# Side-chain replacements in a minibinder against the nitrite reductase small subunit

The starting design was a 72-residue minibinder, modelled with its second strand paired against a strand of the nitrite reductase (NADH) small subunit from Actinomycetota.

Target sequence: MTALREDLETTCWTPVCSYTDLLPERGACALVDGRQVALFRTFDGVLYAIGNHDPFSGAQVLSRGIVGTRTGEPCVASPMHKQVFSLVTGVCLDDPAVSVPTYPVRVAADGAVEVGAG

Starting design: GPPVKLEDYEPVSPVKRIIDLPDGTIIITLKSGERITMRRSPYDYEPFAPDAKVERLSDDYVYSDGYLYRRR

In silico complex, binder last:
Amino acid sequence: MTALREDLETTCWTPVCSYTDLLPERGACALVDGRQVALFRTFDGVLYAIGNHDPFSGAQVLSRGIVGTRTGEPCVASPMHKQVFSLVTGVCLDDPAVSVPTYPVRVAADGAVEVGAG
Amino acid sequence: GPPVKLEDYEPVSPVKRIIDLPDGTIIITLKSGERITMRRSPYDYEPFAPDAKVERLSDDYVYSDGYLYRRR
Repeated sequence: MTALREDLETTCWTPVCSYTDLLPERGACALVDGRQVALFRTFDGVLYAIGNHDPFSGAQVLSRGIVGTRTGEPCVASPMHKQVFSLVTGVCLDDPAVSVPTYPVRVAADGAVEVGAG
Repeated sequence: GPPVKLEDYEPVSPVKRIIDLPDGTIIITLKSGERITMRRSPYDYEPFAPDAKVERLSDDYVYSDGYLYRRR
């Protein structure tokens, strides 16, 4: 019974790189199903995935942002206009009416980083 | 980046995914499952801008509209 239900429950996961390809506190960008996804490995080794589009500048640049924390929450500052987005929620911490999408991300048993459809 | 003429390149294979890594490495997975590793072109500010343009990925490779192309 288990195998068939796993097919029905599965988010569509796309392998994009190996976990060891990612540098702590540095972003990567993957093209996944026509979308640019910014990937981050924080200092504590946790992975986050958000949209790469910066809604303030209109440019696909969030993967090049500066990773940090604000009040204990992991975040990234856009390189263009310095607006700060939560890596957990995608909400702009400087203007909570604005957000970017977040995507599921995981590490498979073989070490592959996989991004899910949001 | 500088303009690229797609006519200077030949099609290689359809692309399944591309990732631009922080160390300057680009990894391309082809729809065949084959994986190609290359160095990021110094001319691109954004990691990918594929929608309306031919994008130089490296000195010898460009991406356009779902396909990888190699310099002739």

Binder Ile18 and Asp20 formed backbone hydrogen bonds with target Leu31 and Cys29, respectively. Between them, Ile19 lay against target Cys17, Ala28 and Ala30, while binder Arg17, Leu21 and Pro22 extended the contact on either side. A binder loop spanning Tyr45 to Phe48 reached further target residues, including Gln36 and Arg64.

All structures, and every gain, loss or tie described here, were computed rather than measured. Residues belong to the binder unless assigned to the target, and the baseline is the best design at the start of each round.

## 1. Position 19

Compared with the baseline, the binder carrying arginine in place of Ile19 showed a large loss of predicted affinity. Isoleucine had covered target Cys17, Ala28 and Ala30, whereas the variant could not be placed reliably. A long, charged side chain probably suited this nonpolar patch poorly.

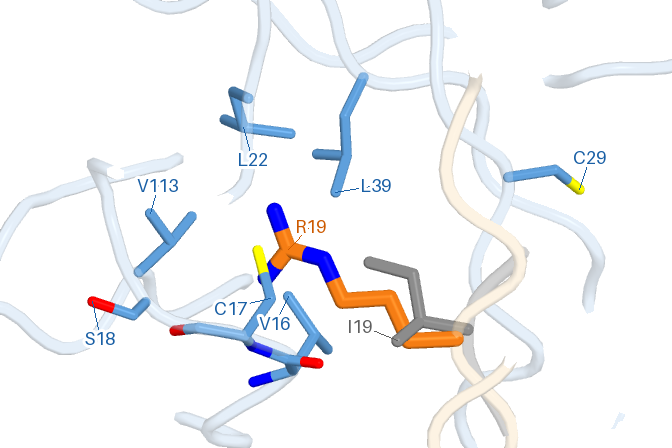
Arginine in place of Ile19, overlaid on the earlier pose near target Val16, Cys17 and Cys29, with the old side chain gray, the new one orange and target residues blue. Here and below, any dashes link polar atoms that lie close in one sampled model; a bond that most other predictions lack is treated as absent in the text.

## 2. Positions 19 and 47

The variant with glutamate in place of Ile19 and isoleucine in place of Pro47 was predicted to bind far less tightly than the baseline. No dependable pose emerged. Burying a carboxylate at position 19 was a plausible cause, although removing the proline that touched target Cys29 could also have contributed.

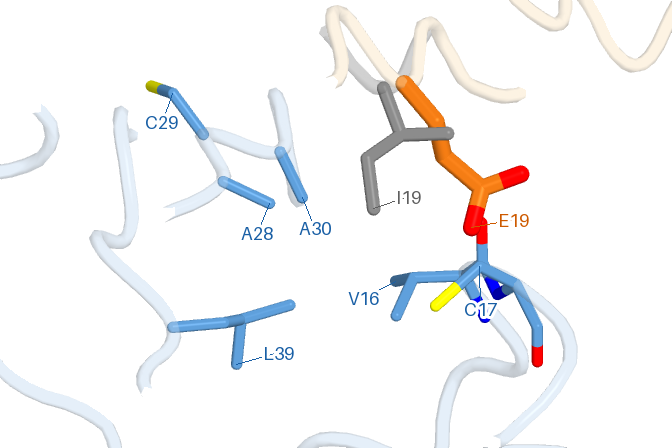
Glutamate in place of Ile19, overlaid on the earlier pose near target Cys17, Ala28 and Ala30.

## 3. Positions 22 and 47

According to the prediction, histidine in place of Pro22 and glutamate in place of Pro47 made the binder about as good as before at holding the target. Histidine exchanged target Leu23 and Arg26 for target Ser63 and Arg64, hydrogen bonding to the serine. Position 47 left target Cys29, and Tyr45 lost its contacts. These changes may have offset one another, and the baseline was kept.

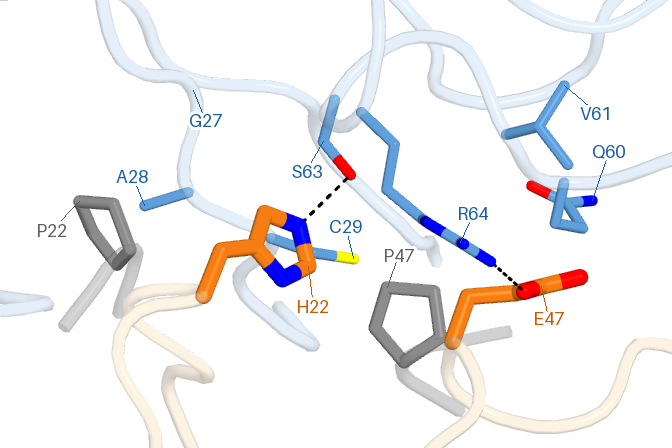
Histidine in place of Pro22 and glutamate in place of Pro47, with target Gly27, Cys29, Ser63 and Arg64.

## 4. Position 21

With asparagine in place of Leu21, predicted binding was greatly reduced. Leucine had rested against target Asp21, and the variant had no well-defined placement. That contact alone hardly explained so large an effect, but a nonpolar side chain may have helped to shield or support the paired strands.

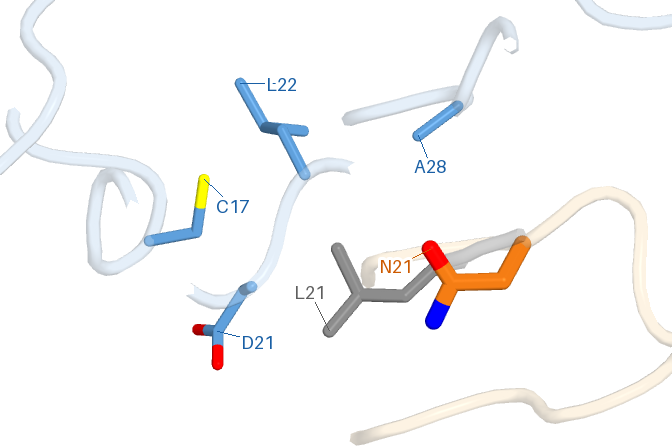
Asparagine in place of Leu21, with target Cys17, Asp21, Leu22 and Ala28.

## 5. Positions 19 and 47

With valine in place of Ile19 and isoleucine in place of Pro47, the variant was expected roughly to match the baseline, and it was not adopted. Valine, also nonpolar and branched, met target Val16 and Ala30, while Leu21 gained target Cys17. Ile47 left target Cys29 and only grazed target Arg64. Its tolerance here pointed to glutamate as the likelier problem in round 2.

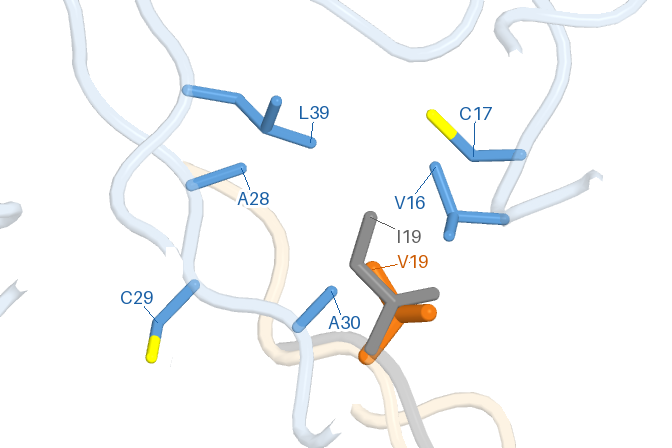
Valine in place of Ile19, with target Val16, Cys17, Ala28 and Ala30.

## 6. Positions 17 and 48

When glutamate in place of Arg17 and methionine in place of Phe48 were set against the baseline, the predicted advantage went to the baseline. Arginine had hydrogen bonded to the backbone of target Pro15, and phenylalanine had lain against target Cys29 and Gln36. The variant's pose was uncertain, and the loss could not be assigned to either replacement.

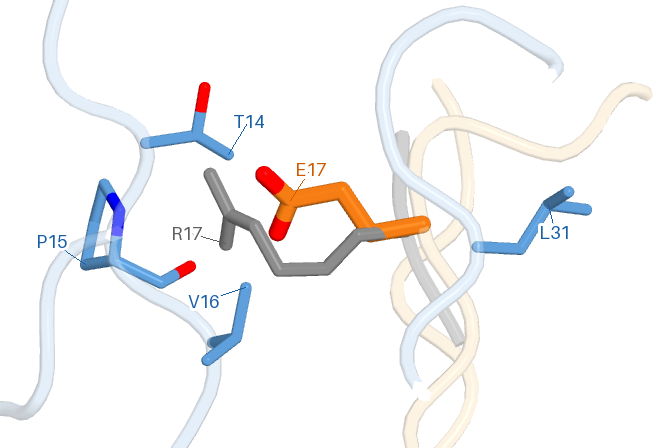
Glutamate in place of Arg17, with target Thr14, Pro15 and Val16.

## 7. Positions 19 and 21

Relative to the baseline, the binder carrying alanine in place of Ile19 and glutamine in place of Leu21 showed a large drop in computed affinity. No reliable complex was obtained. Both replacements removed nonpolar surface from the pairing strand, which may explain the result, but their effects were not separated.

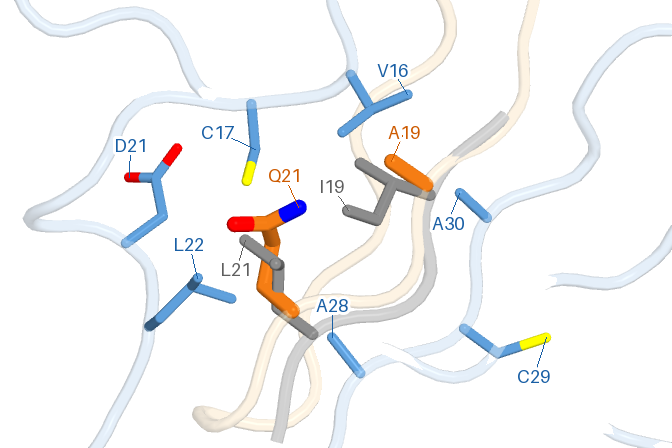
Alanine in place of Ile19 and glutamine in place of Leu21, overlaid on the earlier pose near target Cys17, Asp21, Ala28 and Ala30.

## 8. Positions 45 and 46

The variant with glutamate in place of Tyr45 and serine in place of Glu46 was predicted to bind about as tightly as the baseline, which was retained. The loop gave up packing against target Ala59, Gln60, Val61 and Met80. Glu45 formed a salt bridge with target Arg64, while Asp20 lost its own. The original contacts of this stretch thus appeared replaceable.

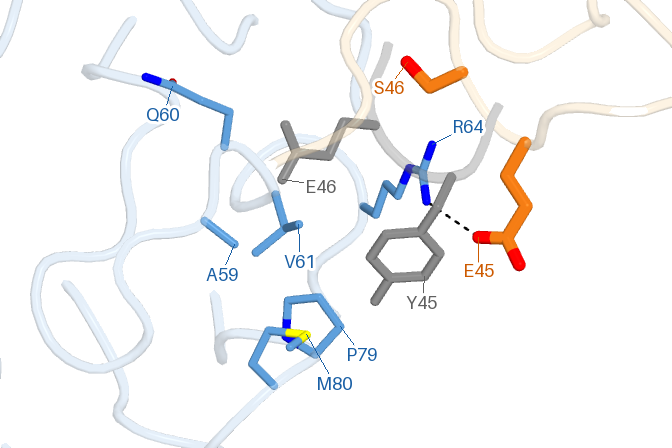
Glutamate in place of Tyr45 and serine in place of Glu46, with target Gln60, Val61, Arg64 and Met80.

## 9. Positions 44 and 55

In the prediction, glutamine in place of Asp44 and tyrosine in place of Glu55 made the binder better at holding the target. Asp44 had only brushed target Arg64, and Gln44 made no lasting contact. Unlike the glutamate before it, Tyr55 lightly touched target Leu31, Gly34 and Gln36, and Phe48 also gained target Leu31. Fuller coverage of that leucine may have helped, although neither replacement was tested alone. Both entered the baseline.

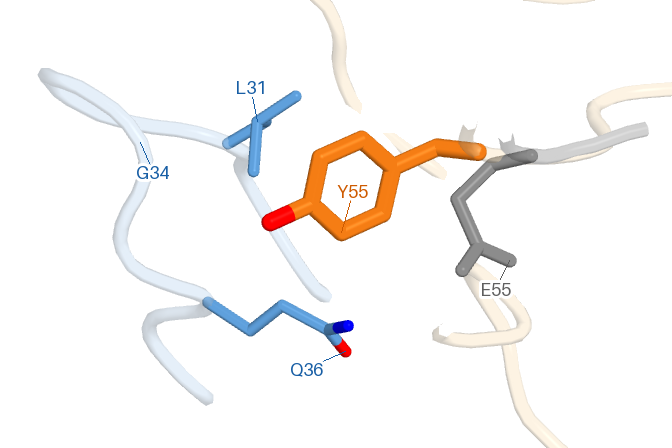
Tyrosine in place of Glu55, with the old binder overlaid on the new pose near target Leu31, Gly34 and Gln36.

## 10. Positions 19 and 48

With methionine in place of Ile19 and threonine in place of Phe48, modelled binding was reduced. Methionine stayed on the nonpolar patch, trading target Ala28 for target Cys29. Threonine kept none of phenylalanine's contacts with target Cys29, Ala30, Leu31 and Gln36. The pose shifted, and Asp20 lost its salt bridge. Removal of the aromatic ring was a plausible cause, though it was not isolated.

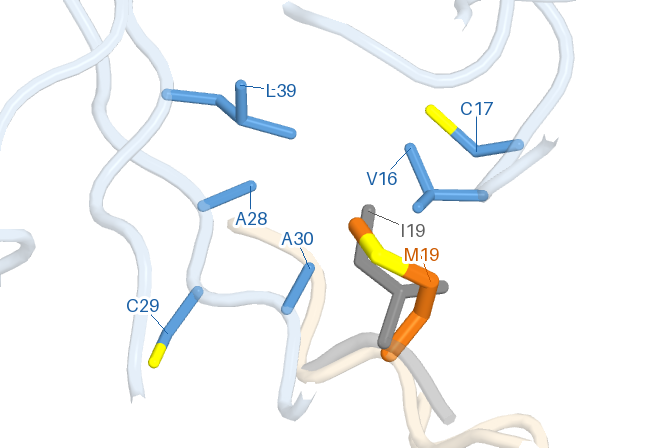
Methionine in place of Ile19, with target Val16, Cys17, Ala28, Cys29 and Ala30.

## 11. Position 19

Tryptophan in place of Ile19 left the baseline as by far the better predicted binder. Isoleucine had fitted against target Val16, Cys17, Ala28 and Ala30, but the variant found no convincing position. The indole was probably too bulky, suggesting that size mattered here as well as hydrophobicity.

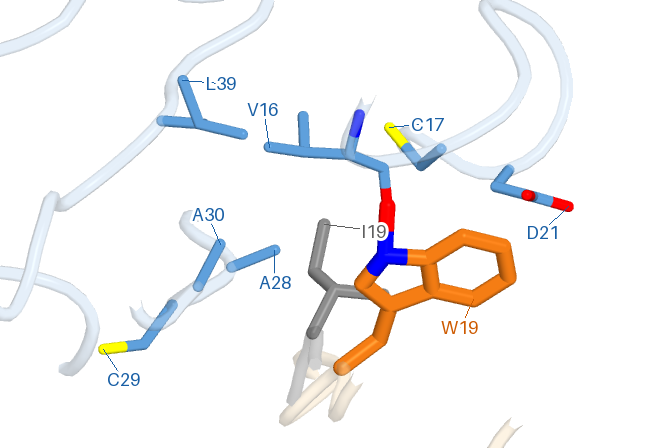
Tryptophan in place of Ile19, with target Val16, Cys17, Ala28 and Ala30.

## 12. Positions 22 and 27

Between the baseline and a variant with glutamine in place of Pro22 and tryptophan in place of Ile27, computed binding favored the baseline. Glutamine hydrogen bonded to the backbone of target Arg26 but lost target Ala28, and Pro47 parted from target Arg64. Position 27 only skimmed target Asp21 in either form. Lost proline rigidity or crowding by tryptophan could have contributed, and the contacts did not distinguish them.

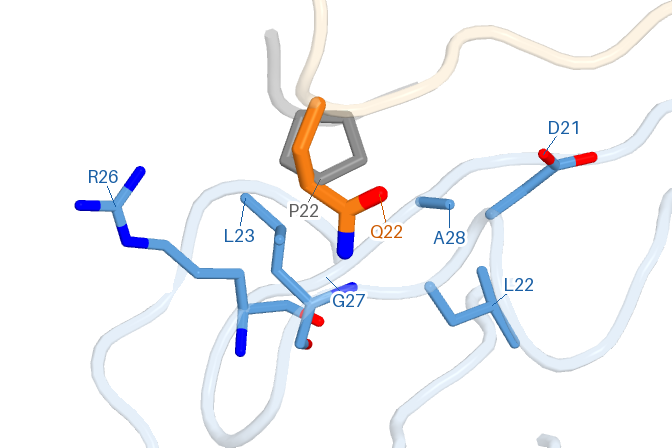
Glutamine in place of Pro22, with target Leu23, Arg26, Gly27 and Ala28.

## 13. Positions 17 and 46

Compared with the baseline, the binder carrying lysine in place of Arg17 and aspartate in place of Glu46 showed a gain in predicted affinity. Lysine kept the hydrogen bond to target Pro15 without arginine's packing, and Asp46 withdrew from target Ala59 and Gln60. The pose shifted, bringing Leu21, Pro47 and Tyr55 against target Cys17, Met80 and Gln36, respectively, while other contacts lapsed. No single cause stood out, and both replacements were carried forward.

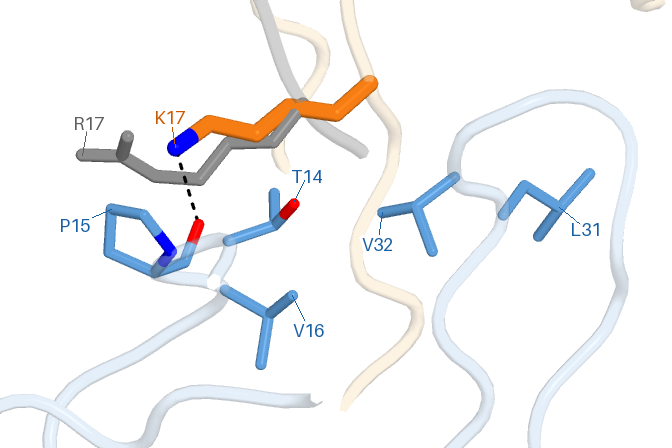
Lysine in place of Arg17, with target Thr14, Pro15 and Val16.

## 14. Position 17

Taken alone, serine in place of Lys17 gave a variant predicted to bind more tightly than the baseline. The hydrogen bond to the backbone of target Pro15 persisted as the pose shifted again. Lys16 settled against target Thr14 and Pro15, and Ile19 regained target Ala28, although the contacts gained in round 13 were lost. The smaller side chain may have let the strand seat better. Ser17 joined the baseline.

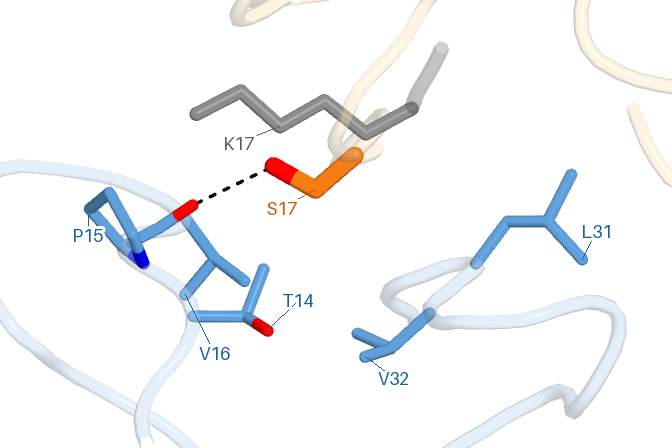
Serine in place of Lys17, with target Thr14, Pro15 and Val16.

## 15. Positions 18 and 22

According to the prediction, lysine in place of Ile18 and aspartate in place of Pro22 made the binder far worse at holding the target. Lysine preserved both backbone pairing and packing with target Leu31. Aspartate formed a salt bridge with target Arg26 but lost target Leu23 and Ala28. The new ion pair apparently could not compensate for exchanging two nonpolar residues for charged ones, though the share of each remained unknown.

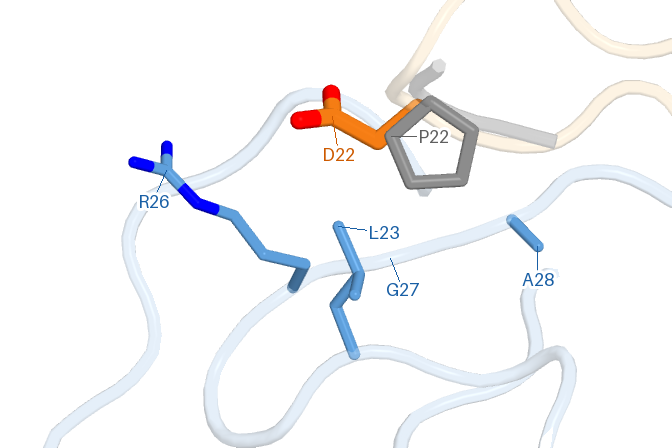
Aspartate in place of Pro22, with target Leu23, Arg26, Gly27 and Ala28.

## 16. Positions 1 and 20

With aspartate in place of Gly1 and leucine in place of Asp20, predicted binding was essentially unaltered. Position 1 made no persistent target contact in either form. Leu20 kept the hydrogen bond to target Cys29, presumably because it ran between backbones and required no particular side chain. Neither replacement was retained.

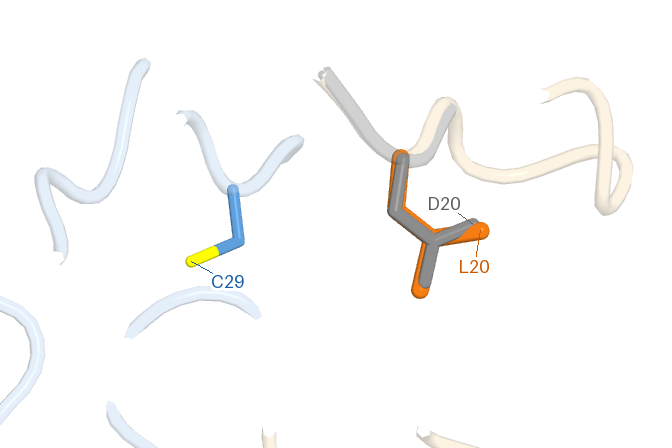
Leucine in place of Asp20, with target Cys29.

## The resulting design and the target's preferences

The best design came from round 14 and was predicted to bind far better than the start. It carried serine in place of Arg17, glutamine in place of Asp44, aspartate in place of Glu46 and tyrosine in place of Glu55, and its interface was modelled with confidence.

Final design: GPPVKLEDYEPVSPVKSIIDLPDGTIIITLKSGERITMRRSPYQYDPFAPDAKVYRLSDDYVYSDGYLYRRR

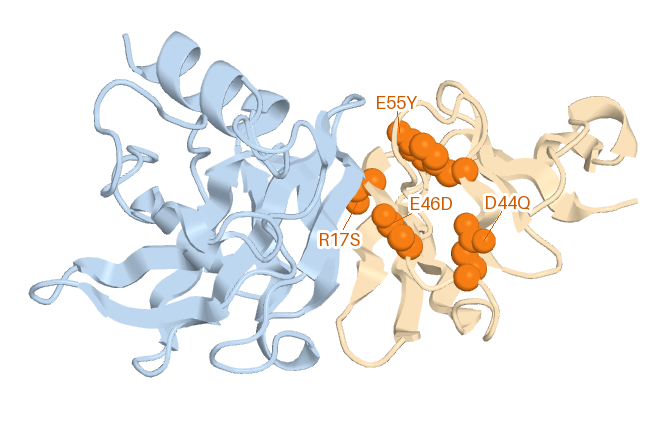
The whole final complex, with the target pale blue, the binder pale orange and side chains differing from the start as orange spheres.

The predictions favored a binder strand paired through the backbones of positions 18 and 20 with target Leu31 and Cys29. Position 19 suited a medium-sized, branched, nonpolar side chain, with isoleucine retained and valine apparently tolerated. Leucine was favored at 21, and at 17 a small hydrogen bond donor, serine, outperformed lysine. No variant lacking Pro22 improved on its baseline. Ile18 and the aromatic Phe48, Tyr55 and Tyr63 gathered around target Leu31, although their individual contributions were not isolated.

The predictions argued against charge or great bulk at 19 and a polar amide at 21. On the weaker evidence of paired replacements, they also disfavored alanine at 19, removal of the ring at 48, and charges introduced together at 18 and 22. The side chains at 1, 20 and 45 to 47 were more permissive, and the variants that formed new salt bridges to target Arg26 or Arg64 showed no predicted gain.